The target is a NIPSNAP family protein from Actinomycetes. The site of interest is a mostly helical surface, with adjoining loop and strand residues.

Target sequence: MITCVVEYVIDPAKIEAFERFGRRWMELVDRHGGTHHGYFLPSEGASDKALALFSFPSLAAYEEYRTLFGKDPEFIEADRIRDESGCVLRYERTFMRPLLPDAP

Starting antibody Fv: VH: QVQLQQSGAELARPGASVKLSCKASGYTSTSARESWVKQRTGQGLEWIGENFLSFGKTYHNEKFRGKATLTADKSSSTAYVQLSSLTSEDSAVYFCARWEVPPYKHYWGQGTLVTVSA VL: DVLMTQTPLSLPVSLGDQASISCRSSQSLEHPFGDNGLEWYLQKPGQSPKLLIYKASNRYSGVPDRFSGSGSGTDFTLKISRVEAEDLGVYYCFQNFAAPSTFGGGTKLEIK

All structures and effects here come from computation, and none from experiment. Binder residues carry H: (heavy chain) or L: (light chain) and are numbered sequentially along each chain; target residues have no prefix. The starting Fv is the first working design. It has no reliable modelled pose, so its contacts are unknown.

## Mutant 1

What follows from L:p.Phe33Val + L:p.Ser101Trp, which shrink a CDR-L1 side chain and enlarge one in CDR-L3?

The pair is expected to reduce affinity. No trustworthy pose emerges to explain why.

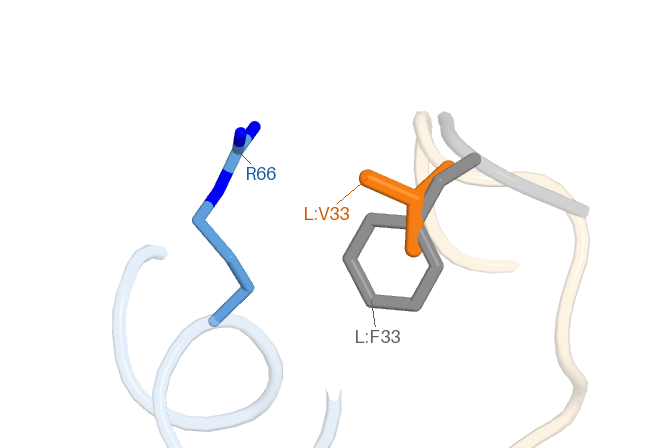
L:p.Phe33Val near target Arg66, with the old binder overlaid on the new pose, the old side chain gray, the new orange and target residues blue. Throughout, dashed lines are the polar contacts of just the one model drawn; the discussion ignores those that don't recur across predictions.

## Mutant 2

How does L:p.Phe33Asn + L:p.Asn96Phe fare, exchanging a ring and an amide between CDR-L1 and CDR-L3?

The calculation disfavors the exchange, and the binder's placement stays uncertain.

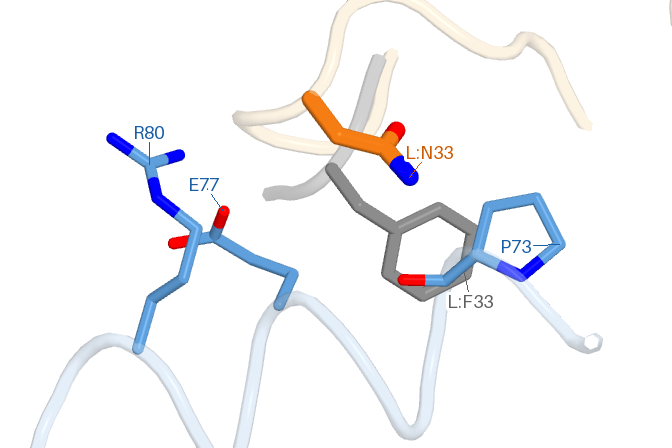
Overlay of L:p.Phe33Asn near target Pro73, Glu77 and Arg80.

## Mutant 3

H:p.Phe55Lys + H:p.Lys57Tyr + H:p.Tyr59Ala shifts a positive charge along CDR-H2 and reduces its aromatic surface. What is the effect?

The modelled interaction gets weaker, with no dependable contacts to interpret.

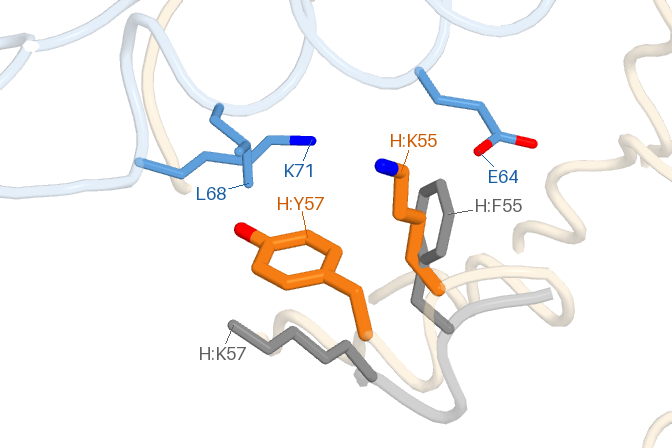
Overlay of H:p.Lys57Tyr and H:p.Phe55Lys near target Glu64, Leu68 and Lys71.

## Mutant 4

What if H:p.Tyr59Arg + H:p.Tyr104Asn replaces tyrosines in CDR-H2 and CDR-H3 with a cation and a small amide?

This is predicted to be deleterious, and the pose remains unresolved.

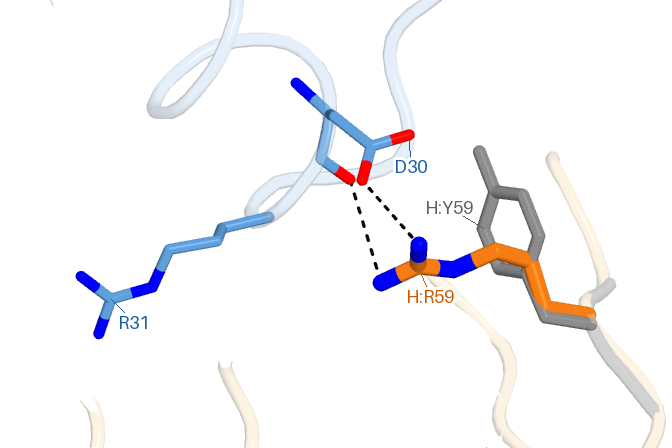
Overlay of H:p.Tyr59Arg near target Asp30 and Arg31.

## Mutant 5

Proline restricts the backbone. How do CDR-H1 and CDR-H2 respond to H:p.Arg33Pro + H:p.Phe55Pro?

The prolines are expected to hurt. Without a settled pose, altered loop shape cannot be distinguished from side-chain loss.

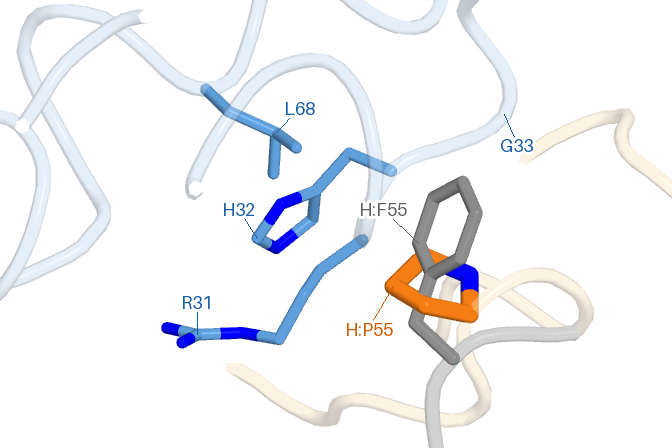
H:p.Phe55Pro near target Arg31, His32, Gly33 and Leu68.

## Mutant 6

H:p.Trp99Asn + H:p.Tyr104Phe + L:p.Ala99Asp removes an indole and a hydroxyl from CDR-H3 and adds an acid to CDR-L3. What results?

Predicted affinity falls, for reasons the uncertain structure cannot reveal.

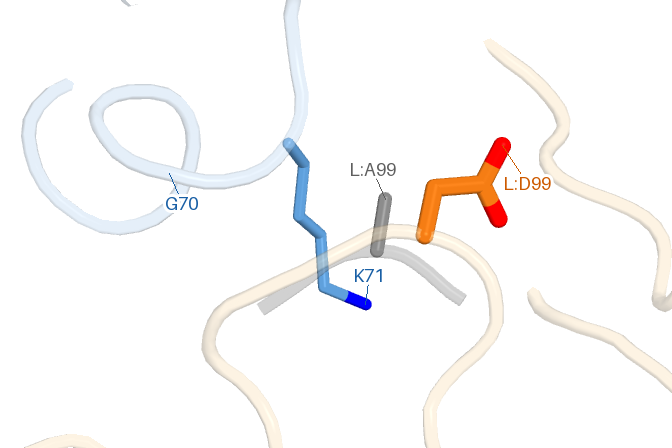
L:p.Ala99Asp near target Gly70 and Lys71.

## Mutant 7

What about H:p.Tyr104Trp + L:p.Phe33Tyr + L:p.Ala99Pro, enlarging aromatics in CDR-H3 and CDR-L1 while constraining CDR-L3?

The combination is disfavored by the calculation and yields no convincing placement.

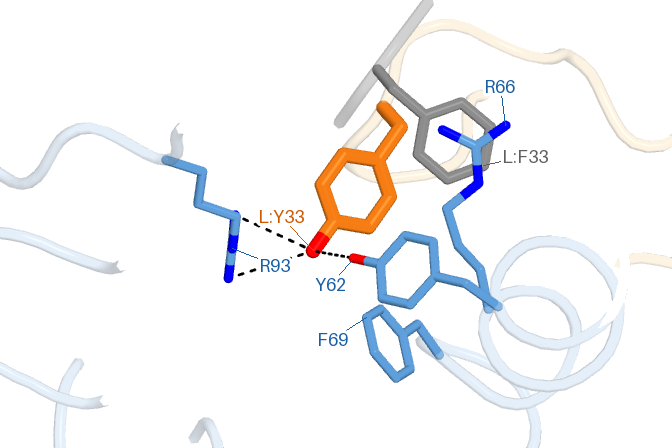
Overlay of L:p.Phe33Tyr near target Tyr62, Arg66, Phe69 and Arg93.

## Mutant 8

H:p.Phe52Leu + H:p.Tyr59Asn + H:p.Pro102Lys takes rings out of CDR-H2 and puts a flexible cation in CDR-H3. Which way does the prediction move?

The modelled interaction weakens, and its geometry is still unclear.

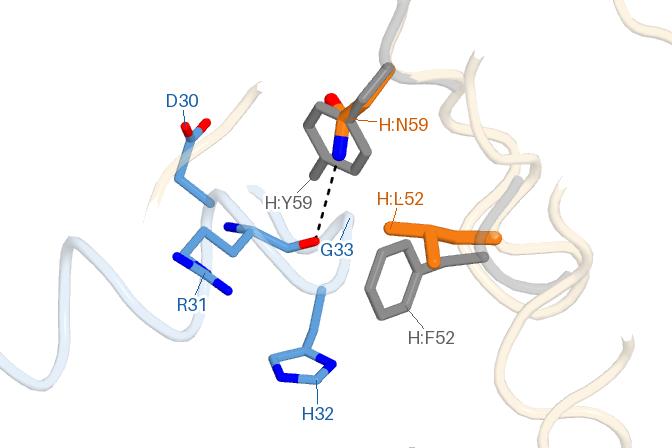
Overlay of H:p.Phe52Leu and H:p.Tyr59Asn near target Asp30, Arg31, His32 and Gly33.

## Mutant 9

What comes of trimming bulk and charge from CDR-H2 with H:p.Phe55Leu + H:p.Lys57Ala?

The trimming is expected to reduce affinity, though no specific contact can be blamed.

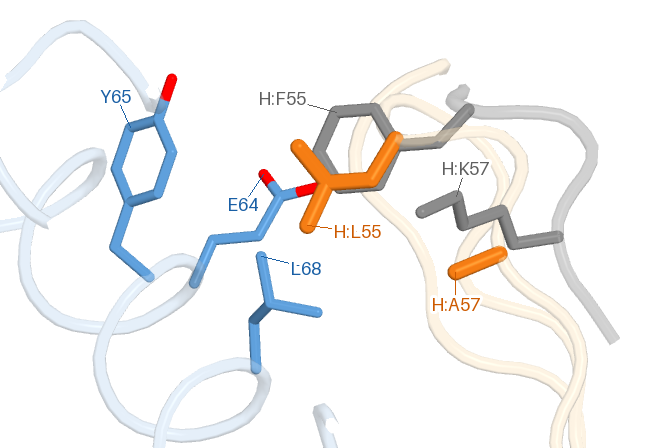
Overlay of H:p.Phe55Leu and H:p.Lys57Ala near target Glu64, Tyr65 and Leu68.

## Mutant 10

L:p.His31Ala + L:p.Phe33Lys makes CDR-L1 less aromatic and more positive. How does it compare?

It is predicted to be deleterious, again without a reliable pose. The starting Fv remains the working design.

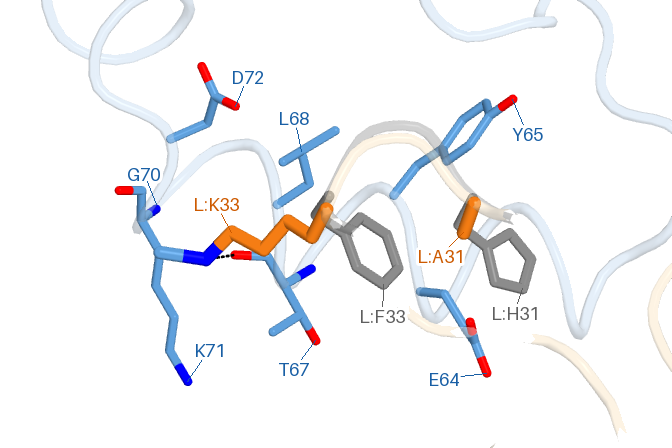
Overlay of L:p.Phe33Lys and L:p.His31Ala near target residues including Glu64, Leu68 and Asp72.

## Mutant 11

What happens with H:p.Arg33Lys + L:p.Phe97Tyr + L:p.Ser101Asp, which keeps the CDR-H1 charge and gives CDR-L3 a hydroxyl and an acid?

The set is predicted to be neutral and is not kept. A pose does emerge: L:Asp101 forms a salt bridge with Lys71, while L:Tyr97 grazes Gly70 and Lys71. H:Lys33 also lies near Lys71, so repulsion may offset the bridge.

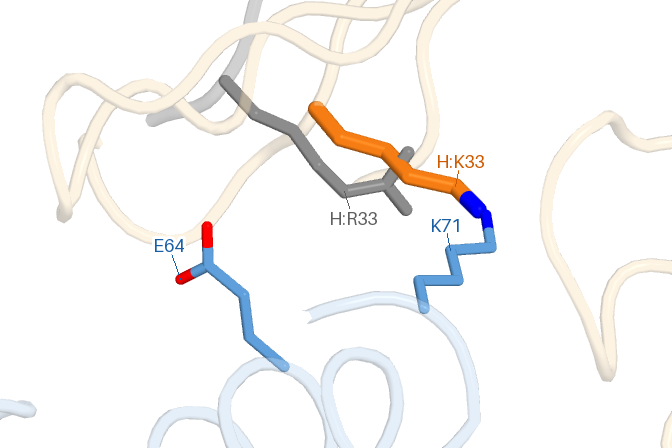
H:p.Arg33Lys near target Glu64 and Lys71.

## Mutant 12

H:p.Phe52Tyr + L:p.Phe33Glu adds a hydroxyl in CDR-H2 and an acid in CDR-L1, replacing phenylalanines whose partners are unknown. What is expected?

The pair is expected to enhance affinity and becomes the working design. H:Tyr52 hydrogen-bonds to Thr67 and Lys71 and rests against Leu68. L:Glu33 forms salt bridges with Arg66 and Arg93, hydrogen-bonds to Tyr62, and lies against Tyr62 and Phe95.

Phenylalanine's side chain can make none of these polar bonds, which plausibly fix the binder's orientation. Neither mutation is tested alone, so the credit cannot be divided.

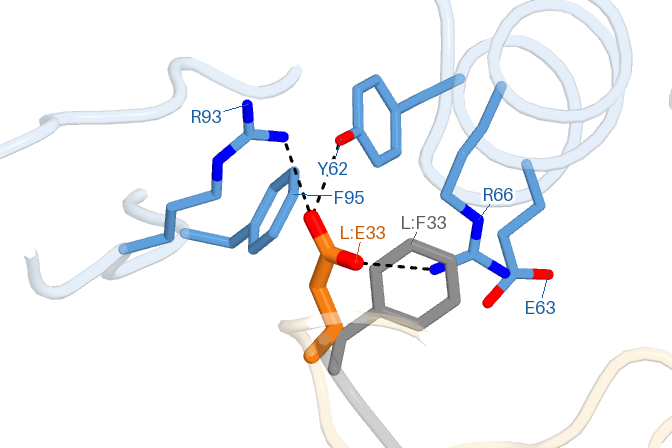
L:p.Phe33Glu near target Tyr62, Glu63, Arg66, Arg93 and Phe95.

## Mutant 13

In CDR-H2, H:Lys57 pairs with Asp72 and Glu74, hydrogen-bonds to His32 and sits near the like-charged Arg31. In CDR-H3, H:Tyr104 touches Ala60 and Glu64 and hydrogen-bonds to Glu63. What does H:p.Lys57Arg + H:p.Tyr104Arg do?

The modelled interaction is essentially unchanged, and the working design stands. H:Arg57 keeps the salt bridges, but no longer bonds to His32 or crowds Arg31. H:Arg104 touches Ala60 and bridges to Glu63 and Glu64. Elsewhere, H:Val101 gains contact with Ala61 and L:His31 loses a hydrogen bond to Arg66. Gains and losses may cancel, especially since charged groups must shed water to pair.

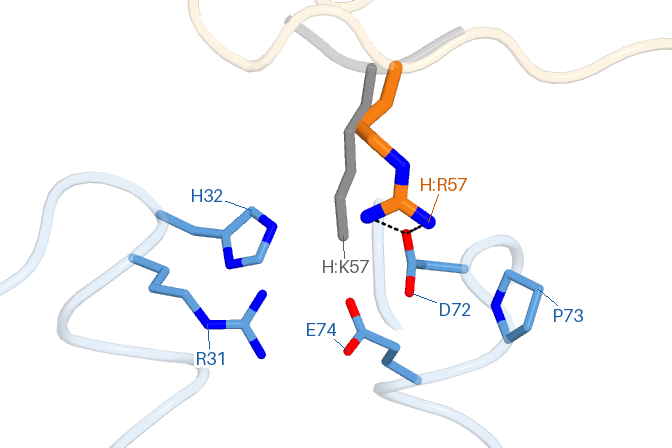
H:p.Lys57Arg near target Arg31, His32, Asp72, Pro73 and Glu74.

## Mutant 14

H:Glu50 in CDR-H2 forms a salt bridge with Lys71. L:Ala99 in CDR-L3 touches that lysine and shares a backbone-to-backbone hydrogen bond with Gly70. How does H:p.Glu50Ser + L:p.Ala99Val fare?

It is expected to hurt and is dropped. H:Ser50 finds no lasting partner, and L:Val99 still touches Lys71 but lacks the Gly70 bond. Packing is also lost between H:Tyr59 and Lys71, and between L:Glu33 and both Tyr62 and Phe95. Depriving Lys71 of its counter-charge is a likely cause, though this mutant cannot separate the mutations.

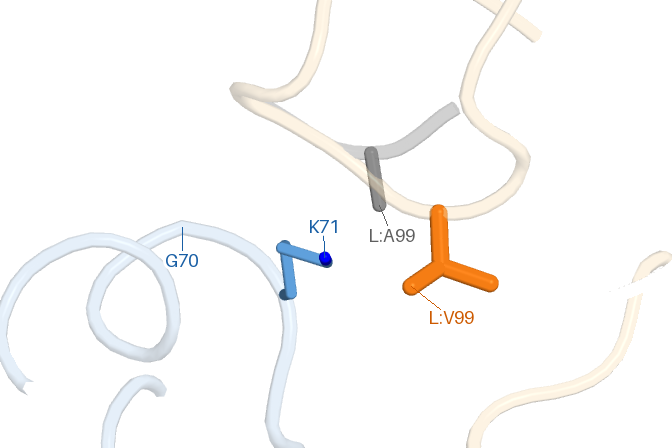
L:p.Ala99Val near target Gly70 and Lys71.

## Mutant 15

L:Pro32 in CDR-L1 leans on Tyr91, and L:Ala99 contacts Gly70 and Lys71. What follows from L:p.Pro32Arg + L:p.Ala99Val?

The calculation favors the pair, and both mutations enter the working design. L:Arg32 forms salt bridges with Asp79 and Asp83 and lies along Tyr91 and Arg82, despite the latter's positive charge. L:Val99 touches Lys71. L:Glu33 shifts its packing from Phe95 to Arg93, L:His31 loses a hydrogen bond to Arg66, and L:Asp35 is no longer close to the like-charged Glu63.

Arginine's reach to the aspartates probably outweighs the repulsion. Because the valine appears in both a favored and a disfavored mutant, its companion mutations likely decide the outcomes.

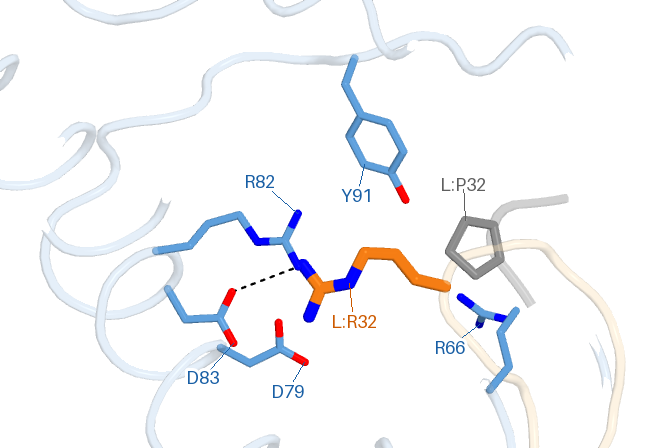
L:p.Pro32Arg near target Arg66, Asp79, Arg82, Asp83 and Tyr91.

## Mutant 16

H:Tyr52 engages Thr67, Leu68 and Lys71, while L:Glu33 engages Tyr62, Arg66 and Arg93. What is the effect of H:p.Tyr52Arg + L:p.Glu33Arg?

The modelled interaction gets far weaker, so the working design is retained. The binder can no longer be placed reliably. Both arginines would face positive target residues in the previous pose, making repulsion and lost polar bonds a reasonable explanation.

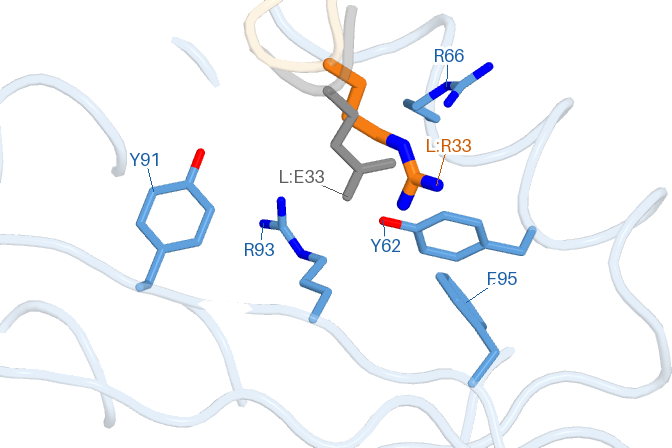
L:p.Glu33Arg near target Tyr62, Arg66, Tyr91, Arg93 and Phe95.

## Mutant 17

H:Ser31 in CDR-H1 has no consistent partner, H:Val101 in CDR-H3 touches Ala60 and Glu64, and L:Phe97 in CDR-L3 brushes Gly70 and Lys71. What about H:p.Ser31His + H:p.Val101Phe + L:p.Phe97Leu?

The set is predicted to be beneficial and is carried forward. H:His31 covers Ala60 and Ala61 and hydrogen-bonds to Glu64. H:Phe101 spreads over Ala60, Glu63, Glu64 and Thr67, while L:Leu97 stays marginal. Glu64 gains packing from H:Tyr52 and H:Phe55 and a hydrogen bond from H:Ser54, but loses its salt bridge with H:Arg33. L:Arg32 stops packing against Tyr91.

The larger heavy-chain residues probably cover the helix more fully where its small alanines leave room, although no mutation is isolated.

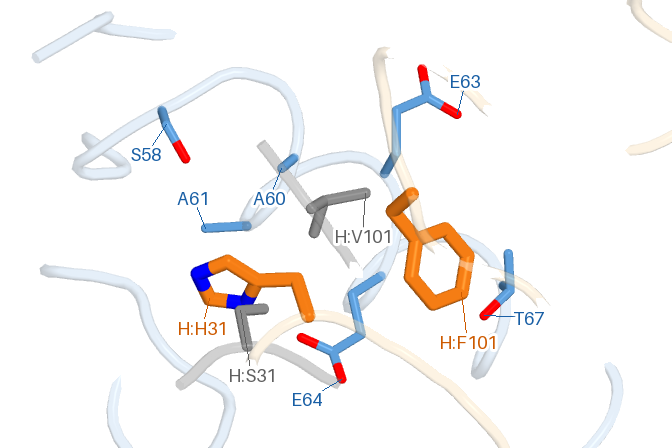
H:p.Val101Phe and H:p.Ser31His near target Ser58, Ala60, Ala61, Glu63, Glu64 and Thr67.

## The resulting design

Mutant 17 is the best overall, with a far stronger modelled interaction than the start. It carries H:p.Ser31His + H:p.Phe52Tyr + H:p.Val101Phe + L:p.Pro32Arg + L:p.Phe33Glu + L:p.Phe97Leu + L:p.Ala99Val.

Final sequence: VH: QVQLQQSGAELARPGASVKLSCKASGYTSTHARESWVKQRTGQGLEWIGENYLSFGKTYHNEKFRGKATLTADKSSSTAYVQLSSLTSEDSAVYFCARWEFPPYKHYWGQGTLVTVSA VL: DVLMTQTPLSLPVSLGDQASISCRSSQSLEHREGDNGLEWYLQKPGQSPKLLIYKASNRYSGVPDRFSGSGSGTDFTLKISRVEAEDLGVYYCFQNLAVPSTFGGGTKLEIK

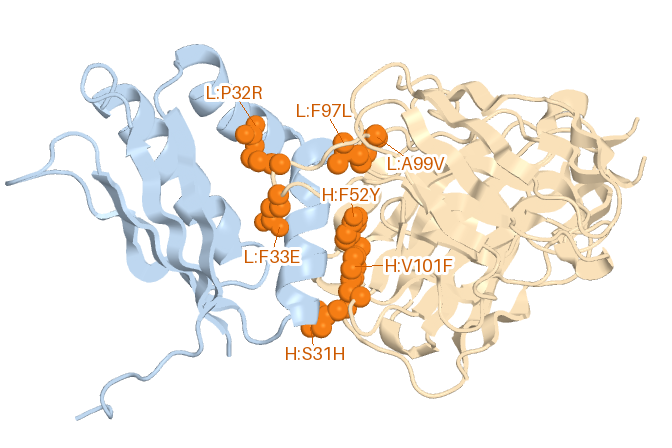
The final complex, with the target pale blue, the binder pale orange and side chains that differ from the start as orange spheres.

The predictions favor charges matched to each patch of this target: an acid at L:33 facing Arg66 and Arg93, a long cation at L:32 reaching Asp79 and Asp83, and an acid at H:50 for Lys71. Either lysine or arginine at H:57 pairs with Asp72 and Glu74. L:Asp35 and L:Lys55 add salt bridges to Arg66 and Glu63, respectively.

Along the helical face from Ala60 to Leu68, they favor rings: phenylalanine at H:101 for packing, with histidine at H:31 and tyrosine at H:52 also supplying hydrogen bonds. The original H:Phe55 and H:Tyr59 rest against Leu68, and every mutant replacing either is disfavored.

Since mutations always come in groups, these preferences are inferences. The calculations argue against stripping the CDR-H2 aromatics, against removing the acid beside Lys71, and most strongly against placing positive charges together at H:52 and L:33.